The target was the large ribosomal subunit protein uL6 from an Omnitrophica bacterium, possibly represented by a single domain, with this sequence: MSRIAKTPVVLPKDVKVNFDKVKINVEGPKGKLSMVLPADIALEHKGDQLFVNRLCDTKQARSNHGTTKRLIVNMCAGVSTGHRRDLEIQGVGFRAAVQGNKLVMNLGFSHPVEYEVPKEVKVVSAKPTEISIEGMDKALVGLVAAKIRGFKPPEPYKGKGIRYAGEVVKRKQGKQVTK

Its site combined a hydrophobic helical surface with an exposed strand and charged loops. The binder was a 126-residue nanobody, which began as: EVQLLESGGGLVQPGGSLRLSCAASGFLSDKDALSWVRQAPGKGPEWVSGILLVSVIVYYADSVQGRFTISRDNSKNTLYLQMNSLRAEDTAVYYCARSSLGSKSGFRDGNYFDSRGQGTLVTVSS

The two are predicted to dock like this:
């Protein structure tokens, strides 16, 4: 083992990897993901561990090393258990429903907002005021969640709109900040 | 504004290979996807393959899975499509397309993109 190798990626037992010098494929119960590897990174598979090694000591190689390790961890988690972001809707009459591959929301506009969800993520609404986004690609789940929130971000006075679960909504001071 | 220029099309026999290139100029955001979209004569556009810039995860349509490989040269802002085991049904004009992931449709929609090039013709015939 190289002395410059750090903590390896511990592969979940339901995840298989296949790689060469230019790409890695990761497969698990939820599906498959593929990624292009930087030229200055090499992988080494030993048992249930995957070592991410840099081939030189440049600033670019050090940055690629950390980024690649993080991406592979996210890919393994994605194909194994999946990634999830939860959103909450605040406001009287504001609600969401899923119709096939489409999210339909009433957010106080003159017409409902309709958003066609990418195939690679699943959107569910267990309650009219809750939206969950799930998928294997962590970055895509995050971007879809941000897009949905962006249709009606929380306003600064009453906090009406779509927020991430647990998001702290800053309200303006010096106005009616109490009920 | 992003400008996209495809090249590498041509005539090839069934079972053959061809590599398409797409030179991108202008600004690309981490929230963009770059894709290959094809349109056969008399048919609608079909999304073929794409790469998300933030994650570098690659995706393929079922019709090309295992035969086509998308890649990108980060230093040259160039997207590639390596096409192997070509079939007559792969004959089409191939377009390089850029989509914002914050758009109304998903990035796998061949009819939806913010920018695309003029296309390059691929003909698979004996």
């Amino acid at each position: 083992m190289s002395r410059i190798a750090k903590t390896p990626v511990v592969l979940p037992k339901d995840v298989k990897v296949n790689f060469d010098k230019v790409k890695i494929n990761v497969e698990g119960p939820k599906g498959k993901l593929s990624m292009v590897l930087p030229a200055d990174i090499a992988l080494e598979h030993k048992g249930d561990q995957l070592f991410v090694n840099r081939l030189c000591d440049t600033k670019q190689a050090r940055s690629n090393h950390g980024t690649t390790k993080r991406l592979i961890v996210n890919m393994c988690a994605g194909v194994s258990t999946g990634h999830r972001r939860d959103l909450e809707i605040q406001g009287v009459g504001f609600r969401a429903a899923v119709q096939g591959n489409k999210l339909v929301m009433n957010l106080g506009f003159s017409h409902p907002v309709e958003y066609e969800v990418p195939k690679e993520v699943k959107v569910v609404s267990a309650k009219p005021t809750e939206i969950s986004i799930e998928g294997m690609d962590k970055a895509l789940v995050g971007l879809v969640a941000a897009k949905i929130r962006g249709f009606k971000p929380p306003e600064p006075y009453k906090g009406k709109g779509i927020r991430y679960a647990g998001e702290v909504v800053k309200r303006k001071q010096g106005k009616q900040v109490t009920k | 504004e992003v400008q996209l220029l495809e090249s590498g099309g041509g005539l090839v026999q069934p079972g053959g290979s061809l590599r398409l290139s797409c030179a991108a100029s202008g600004f690309l955001s981490d929230k963009d996807a770059l894709s290959w979209v094809r349109q056969a004569p008399g048919k609608g556009p079909e999304w073929v393959s794409g790469i998300l810039l933030v994650s570098v995860i690659v995706y393929y349509a079922d019709s090309v899975q295992g035969r086509f490989t998308i890649s990108r040269d980060n230093s040259k802002n160039t997207l590639y499509l390596q096409m192997n085991s070509l079939r007559a049904e792969d004959t089409a004009v191939y377009y390089c397309a850029r989509s914002s992931l914050g758009s109304k449709s998903g990035f796998r929609d061949g009819n939806y993109f913010d920018s695309r090039g003029q296309g390059t013709l691929v003909t698979v015939s004996s």

All structures and outcomes described here were predicted computationally, and none was tested by experiment. Residues are numbered sequentially along each chain, without an antibody numbering scheme.

In the starting model, the binder's CDR2 loop lay against target Met75, Asp137, Ala139 and Leu140 and paired with the backbone of target Ser34. CDR1 touched target Leu143, while CDR3 reached target Glu120, Leu143 and Lys147. Each variant was made from, and compared with, the best design so far, called the reference. All changes were in the binder.

The first variant combined Val54→Ile and Tyr59→Lys in CDR2. Val54 had rested on target Ala139, while Tyr59 had lain against target Glu120 and hydrogen-bonded to Asp137. Introduced together, the changes compromised predicted affinity. Ile54 kept the contact with Ala139, but Lys59 only grazed Glu120 and made no bond to Asp137, suggesting that a positive charge near these acids was a poor substitute for the tyrosine.

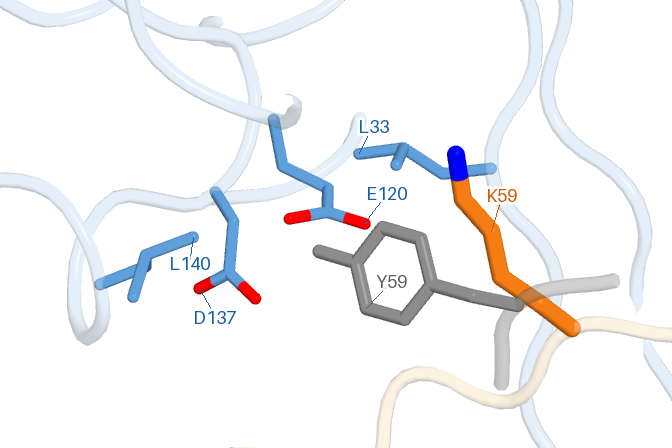
Tyr59→Lys is shown with the old side chain in gray, the new in orange, and target Leu33, Glu120, Asp137 and Leu140 in blue. Throughout, dashed lines are the polar contacts of just the one model drawn; some don't hold up in repeat predictions, and the text doesn't count them.

Ala33→Tyr in CDR1 was next paired with Leu52→Pro in CDR2. Ala33 had made no lasting contact, and Leu52 had packed against target Leu140. This variant was predicted to bind better and became the reference. Tyr33 found no stable partner and Pro52 only brushed target Asp137, but binder Val54, Ile57 and Leu101 gained contacts with target Leu143, Leu33 and Pro118, respectively. Binder Lys31 and Gly102 lost their hold on target Leu143 and Lys147. The benefit may therefore have come indirectly, from a resettling of the loops.

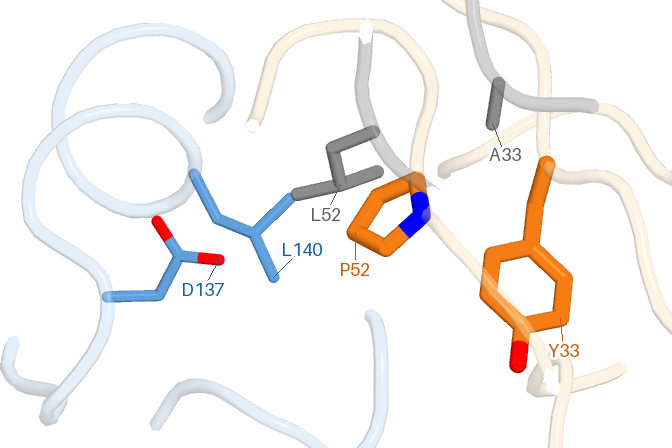
Leu52→Pro and Ala33→Tyr are shown with target Asp137 and Leu140.

Val54→Trp came with Lys104→Asn in CDR3. Val54 now sat against target Ala139, Leu140 and Leu143, whereas Lys104 scarcely reached target Glu116. Predicted binding after these changes was greatly reduced. Trp54 kept the helical contacts and bonded to target Asp137, and Asn104 remained peripheral. However, binder Ser55 lost its own bond to Asp137, and binder Tyr59 and Arg108 lost their respective packing and salt bridge with target Glu120. The bulky indole plausibly displaced its neighbours.

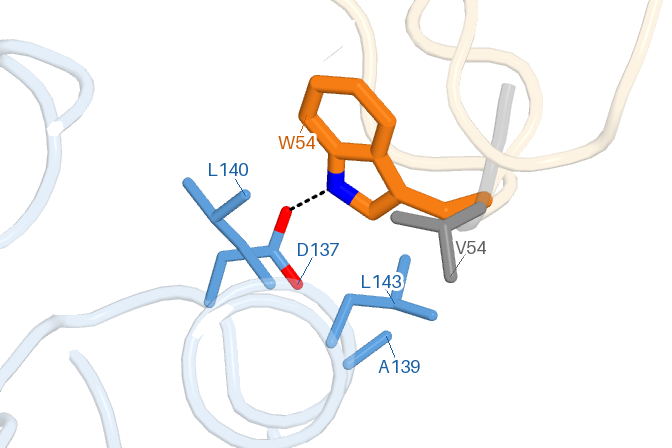
Val54→Trp is shown with target Asp137, Ala139, Leu140 and Leu143.

Lys31→Gly and Val58→Thr altered a CDR1 residue that only skimmed target Leu143 and a CDR2 residue that packed against target Ser34 and paired with its backbone. The changes improved modelled affinity, and both were carried forward. Gly31 stayed marginal, while Thr58 preserved the pairing and added a hydrogen bond to the Ser34 backbone. Binder framework Thr69 gained a bond to target Lys23, although binder Leu101 left target Pro118. Threonine has valine's strand-favoring branched shape but also a hydroxyl, which probably suited this strand edge.

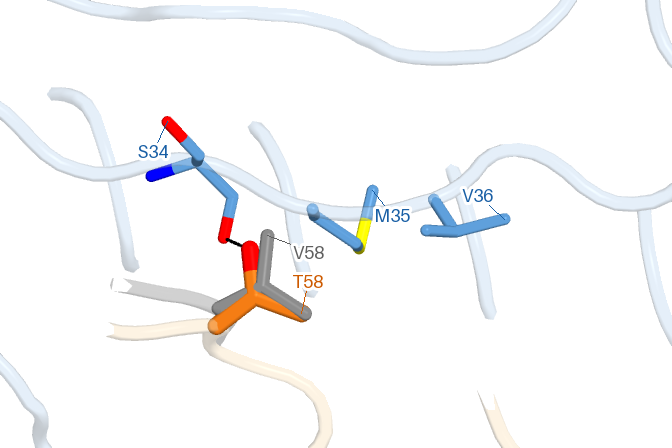
Val58→Thr is shown with target Ser34, Met35 and Val36.

Tyr59→Lys was then made alone, replacing the side chain that touched target Glu120 and bonded to Asp137. The variant was expected to bind far worse. Lys59 made neither interaction and had only glancing contact with target Lys32 and Leu33. Here the loss could be assigned to one position, where a rigid ring tipped with a hydroxyl apparently bridged two target loops as a flexible lysine could not.

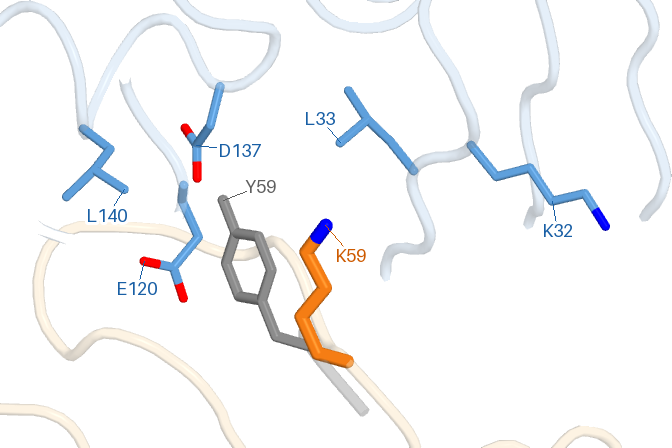
Tyr59→Lys is shown with target Lys32, Leu33, Glu120, Asp137 and Leu140.

In CDR3, Phe107→Ile was combined with Arg108→Ser. Phe107 had covered target Pro118 and Glu120, while Arg108 had no persistent partner in this reference. Computed binding was essentially unchanged, and the reference was kept. Ile107 fell out of contact, but Ser108 met target Glu116, binder Tyr33 engaged target Glu120, and binder Trp47 reached target Lys119. These gains may have offset the missing ring.

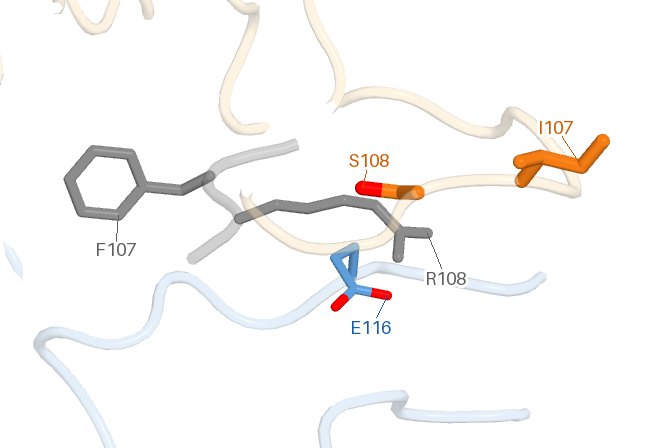
Phe107→Ile and Arg108→Ser are shown with target Glu116, with the old binder laid onto the new pose.

Ser55→Leu and Phe107→Trp replaced a CDR2 serine bonded to target Asp137 and the same ring over target Pro118 and Glu120. Together they severely compromised predicted affinity. The binder could not be placed reliably, so no new contacts could be read. Loss of the serine's bond and crowding by the larger ring were both possible causes.

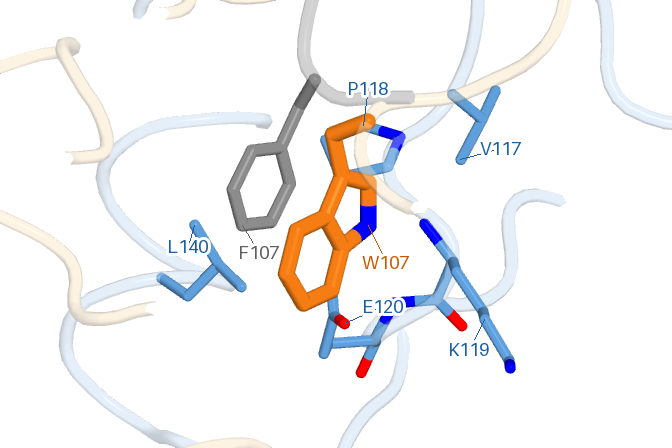
Phe107→Trp is shown with target Val117 to Glu120 and Leu140, with the variant laid onto the earlier design's pose.

Phe107→Tyr, made alone, added a hydroxyl to the ring lying on target Pro118 and Glu120. This variant bound better in the model and became the reference. Tyr107 retained the packing and hydrogen-bonded to target Glu120 and the backbone of Lys119. Binder Tyr33 also bonded to Glu120, and binder Leu101 returned to Pro118. The hydroxyl appeared to satisfy polar groups on this loop without sacrificing the ring's fit.

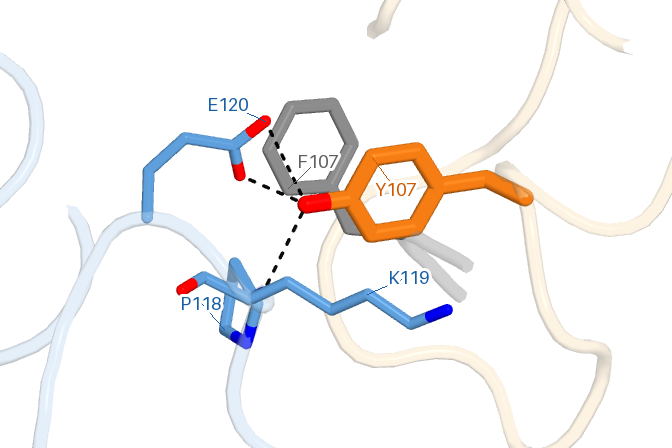
Phe107→Tyr is shown with target Pro118, Lys119 and Glu120, with the old binder laid onto the new pose.

Tyr112→Asp changed a CDR3 residue with no sustained target contact. Predicted binding afterwards was improved, and the change was retained. Asp112 also stayed clear of the target, although binder Gly102 gained a backbone pairing with target Glu116. Direct contacts did not explain the result, which may have reflected a change in loop conformation.

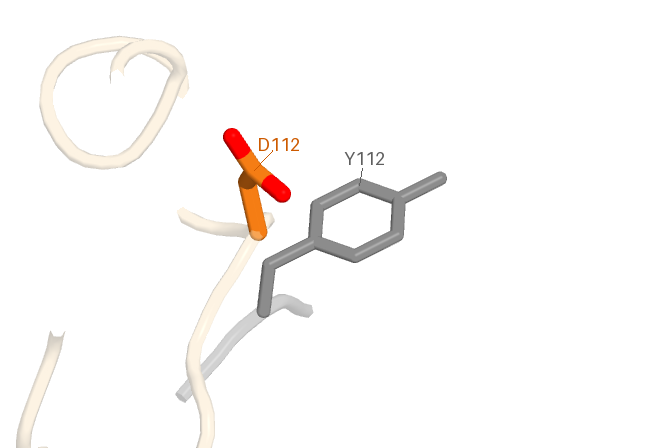
Tyr112→Asp is shown, with no target residue close enough to be drawn.

Tyr107→Arg replaced the tyrosine that now packed against and bonded to target Lys119 and Glu120. Introduced into the binder, it lowered the computed affinity. Arg107 only grazed target Glu116 and Lys119. Binder Leu101 gained contact with target Leu143, but the Gly102 pairing was lost, as was the packing of binder Arg108 on Lys119. Shape seemed to matter more here than a charge opposite to that of Glu120.

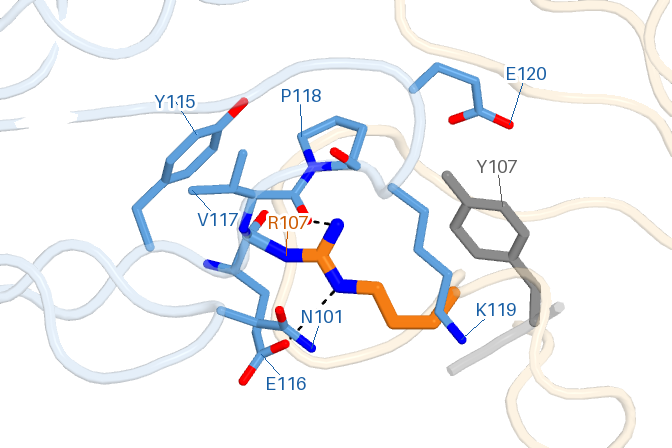
Tyr107→Arg is shown with target Asn101 and Tyr115 to Glu120.

Arg108→Leu removed a side chain that, in this reference, lay along target Lys119 and formed a salt bridge with Glu120. The variant was predicted to bind worse. Leu108 found no stable partner and, despite some new contacts elsewhere, binder Tyr107 lost its hydrogen bonds and Gly102 its pairing. The arginine, replaceable earlier when it was out of contact, had apparently come to help hold CDR3 in place.

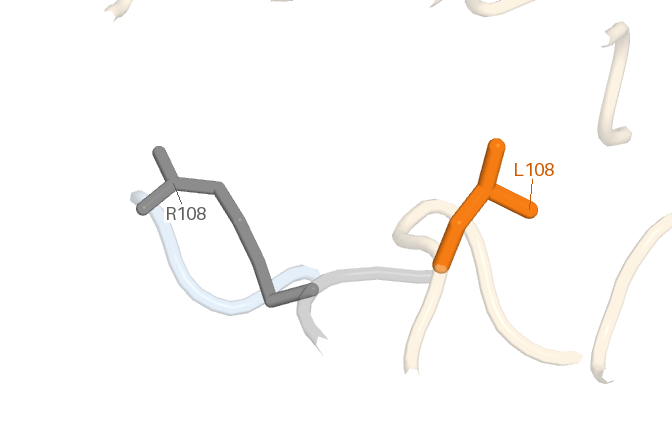
Arg108→Leu is shown with the old binder laid onto the new pose and no target residue near enough to draw.

Tyr59→Pro and Tyr107→Lys replaced two tyrosines that touched target Glu120, the former bonding to target Asp137 and the latter to Lys119 and Glu120. Expected binding was sharply reduced. The model gave no dependable arrangement of the complex, so contacts could not explain the loss, though it agreed with earlier replacements of either tyrosine.

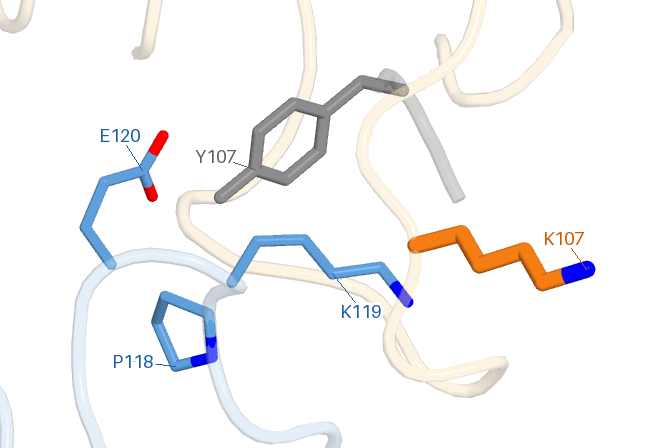
Tyr107→Lys is shown with target Pro118, Lys119 and Glu120, with the variant laid onto the earlier design's pose.

Gly102→Arg and Arg108→His altered the glycine paired with target Glu116 and the arginine engaging target Lys119 and Glu120. The pair weakened modelled affinity. Arg102 gave up the pairing and merely skimmed target Lys147 and Phe151, while His108 made no lasting contact. The pairing may need glycine's backbone freedom, and histidine, shorter and mostly neutral, was unlikely to sustain the salt bridge.

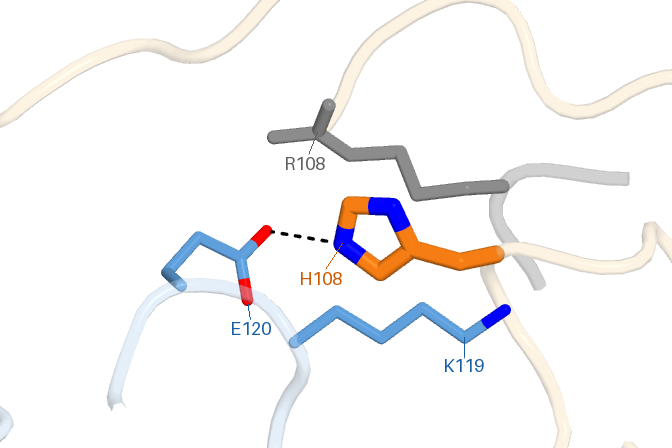
Arg108→His is shown with target Lys119 and Glu120.

Thr58→Leu replaced the residue bonded to target Ser34 through both backbone and side chain. This variant was computed to bind less well. Leu58 kept the backbone pairing and spread across target Ser34, Met35 and Val36, but the hydroxyl bond was gone. Broader packing apparently did not repay the loss of that bond or of threonine's preference for strands.

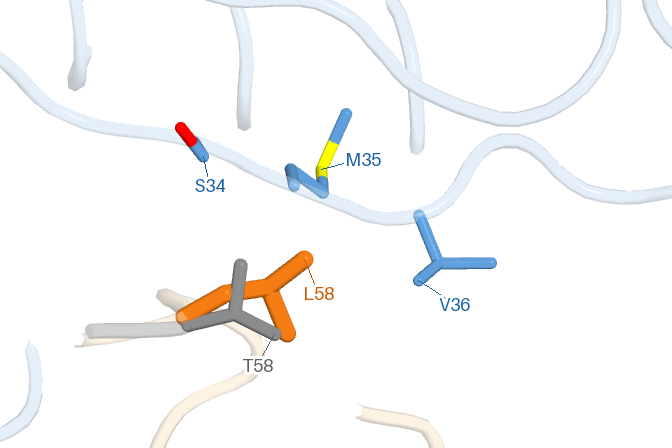
Thr58→Leu is shown with target Ser34, Met35 and Val36.

Tyr107→Arg and Arg108→Tyr swapped the neighbours that gripped target Lys119 and Glu120. Predicted binding after the exchange was reduced. Arg107 lay against Lys119, bringing like charges together, Tyr108 had no stable contact, and binder Tyr33 lost its packing on Glu120. The order of ring and charge thus seemed to matter.

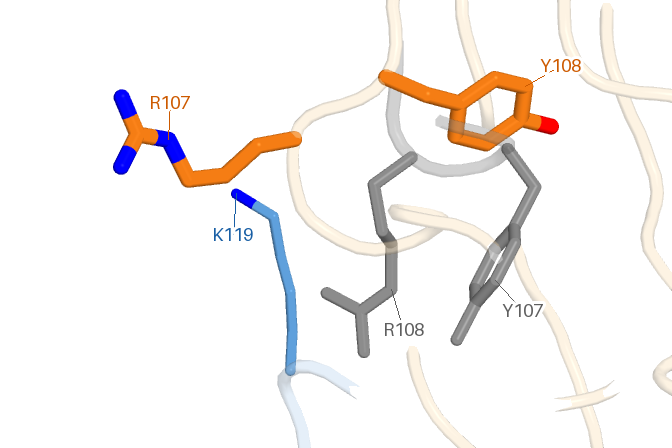
Tyr107→Arg and Arg108→Tyr are shown with target Lys119, with the old binder laid onto the new pose.

Ser103→Thr and Lys104→Arg changed two CDR3 residues that lightly touched target Glu116. They gave an improved predicted affinity and were carried forward. Both new residues remained at the margin of Glu116, while binder Arg108 added packing against target Glu120. The contacts explained little, although a subtle adjustment of the loop was possible.

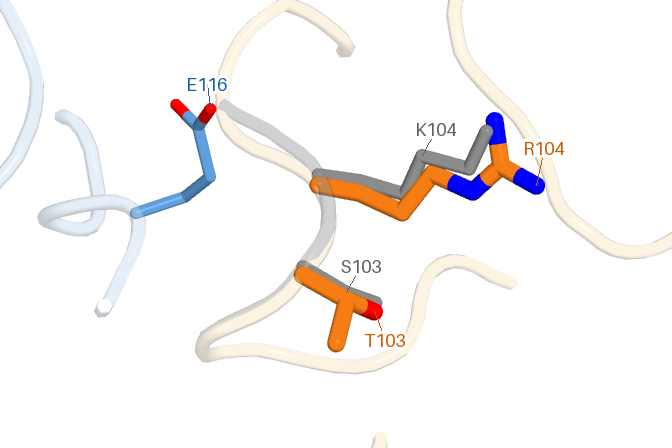
Ser103→Thr and Lys104→Arg are shown with target Glu116.

Tyr33→Asp was combined with Val56→Leu in CDR2. Tyr33 had packed against and bonded to target Glu120, and Val56 had nestled against target Met35 and Leu71. The variant was expected to bind much worse. Asp33 lost contact, Leu56 only brushed Met35, and binder framework Phe68 and Thr69 lost their bonds to target Lys23. Repulsion from Glu120, a poor fit of the longer leucine, or both may have shifted the binder.

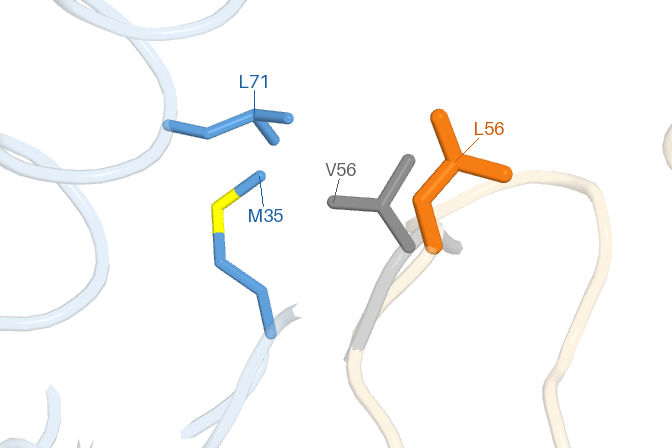
Val56→Leu is shown with target Met35 and Leu71.

Tyr33→Arg and Arg108→Glu replaced two partners of target Glu120, the arginine also touching Lys119. Modelled binding was greatly reduced. Arg33 formed a salt bridge with Glu120 and Glu108 another with Lys119, yet binder Gly102 lost its pairing and Tyr107 its hold on Lys119. Complementary charges apparently could not compensate for disturbing the fit of CDR3.

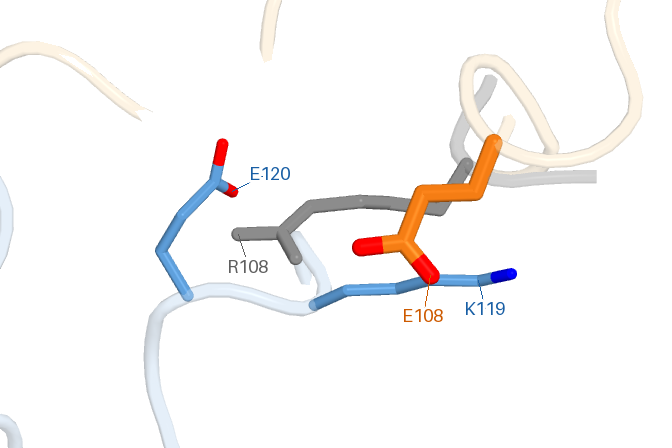
Arg108→Glu is shown with target Lys119 and Glu120.

The best design overall carried Lys31→Gly, Ala33→Tyr, Leu52→Pro, Val58→Thr, Ser103→Thr, Lys104→Arg, Phe107→Tyr and Tyr112→Asp. It was predicted to bind far better than the starting nanobody, with a confidently modelled interface, and its sequence was: EVQLLESGGGLVQPGGSLRLSCAASGFLSDGDYLSWVRQAPGKGPEWVSGIPLVSVITYYADSVQGRFTISRDNSKNTLYLQMNSLRAEDTAVYYCARSSLGTRSGYRDGNDFDSRGQGTLVTVSS

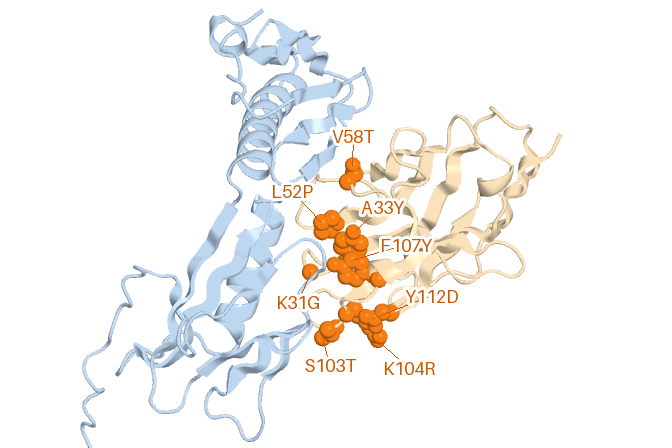
The final complex is shown with the target in pale blue, the binder in pale orange, and side chains that differ from the start as orange spheres.

Taken together, the predictions favored a binder that held two adjoining surfaces. In CDR2, they favored compact hydrophobic residues: Pro52 and Val54 on the target helix bearing Leu140, Val56 against target Met35 and Leu71, and Ile57 against target Leu33 and Met75. Hydroxyl-bearing residues complemented these, with Ser55 and especially Tyr59 bonding to target Asp137, and Thr58 to the Ser34 backbone. Along the target segment from Glu116 to Glu120, they favored glycine at binder position 102 for backbone pairing, tyrosines at 33 and 107 for combined packing and hydrogen bonding, and arginine at 108 for a salt bridge. Aspartate was preferred to tyrosine at 112, outside the interface. The predictions disfavored charged replacements for the interface tyrosines, leucine at 58, and variants that enlarged positions 54 to 56, although those enlargements were never tested alone. New packing or salt bridges brought no predicted advantage where they cost established hydrogen bonds.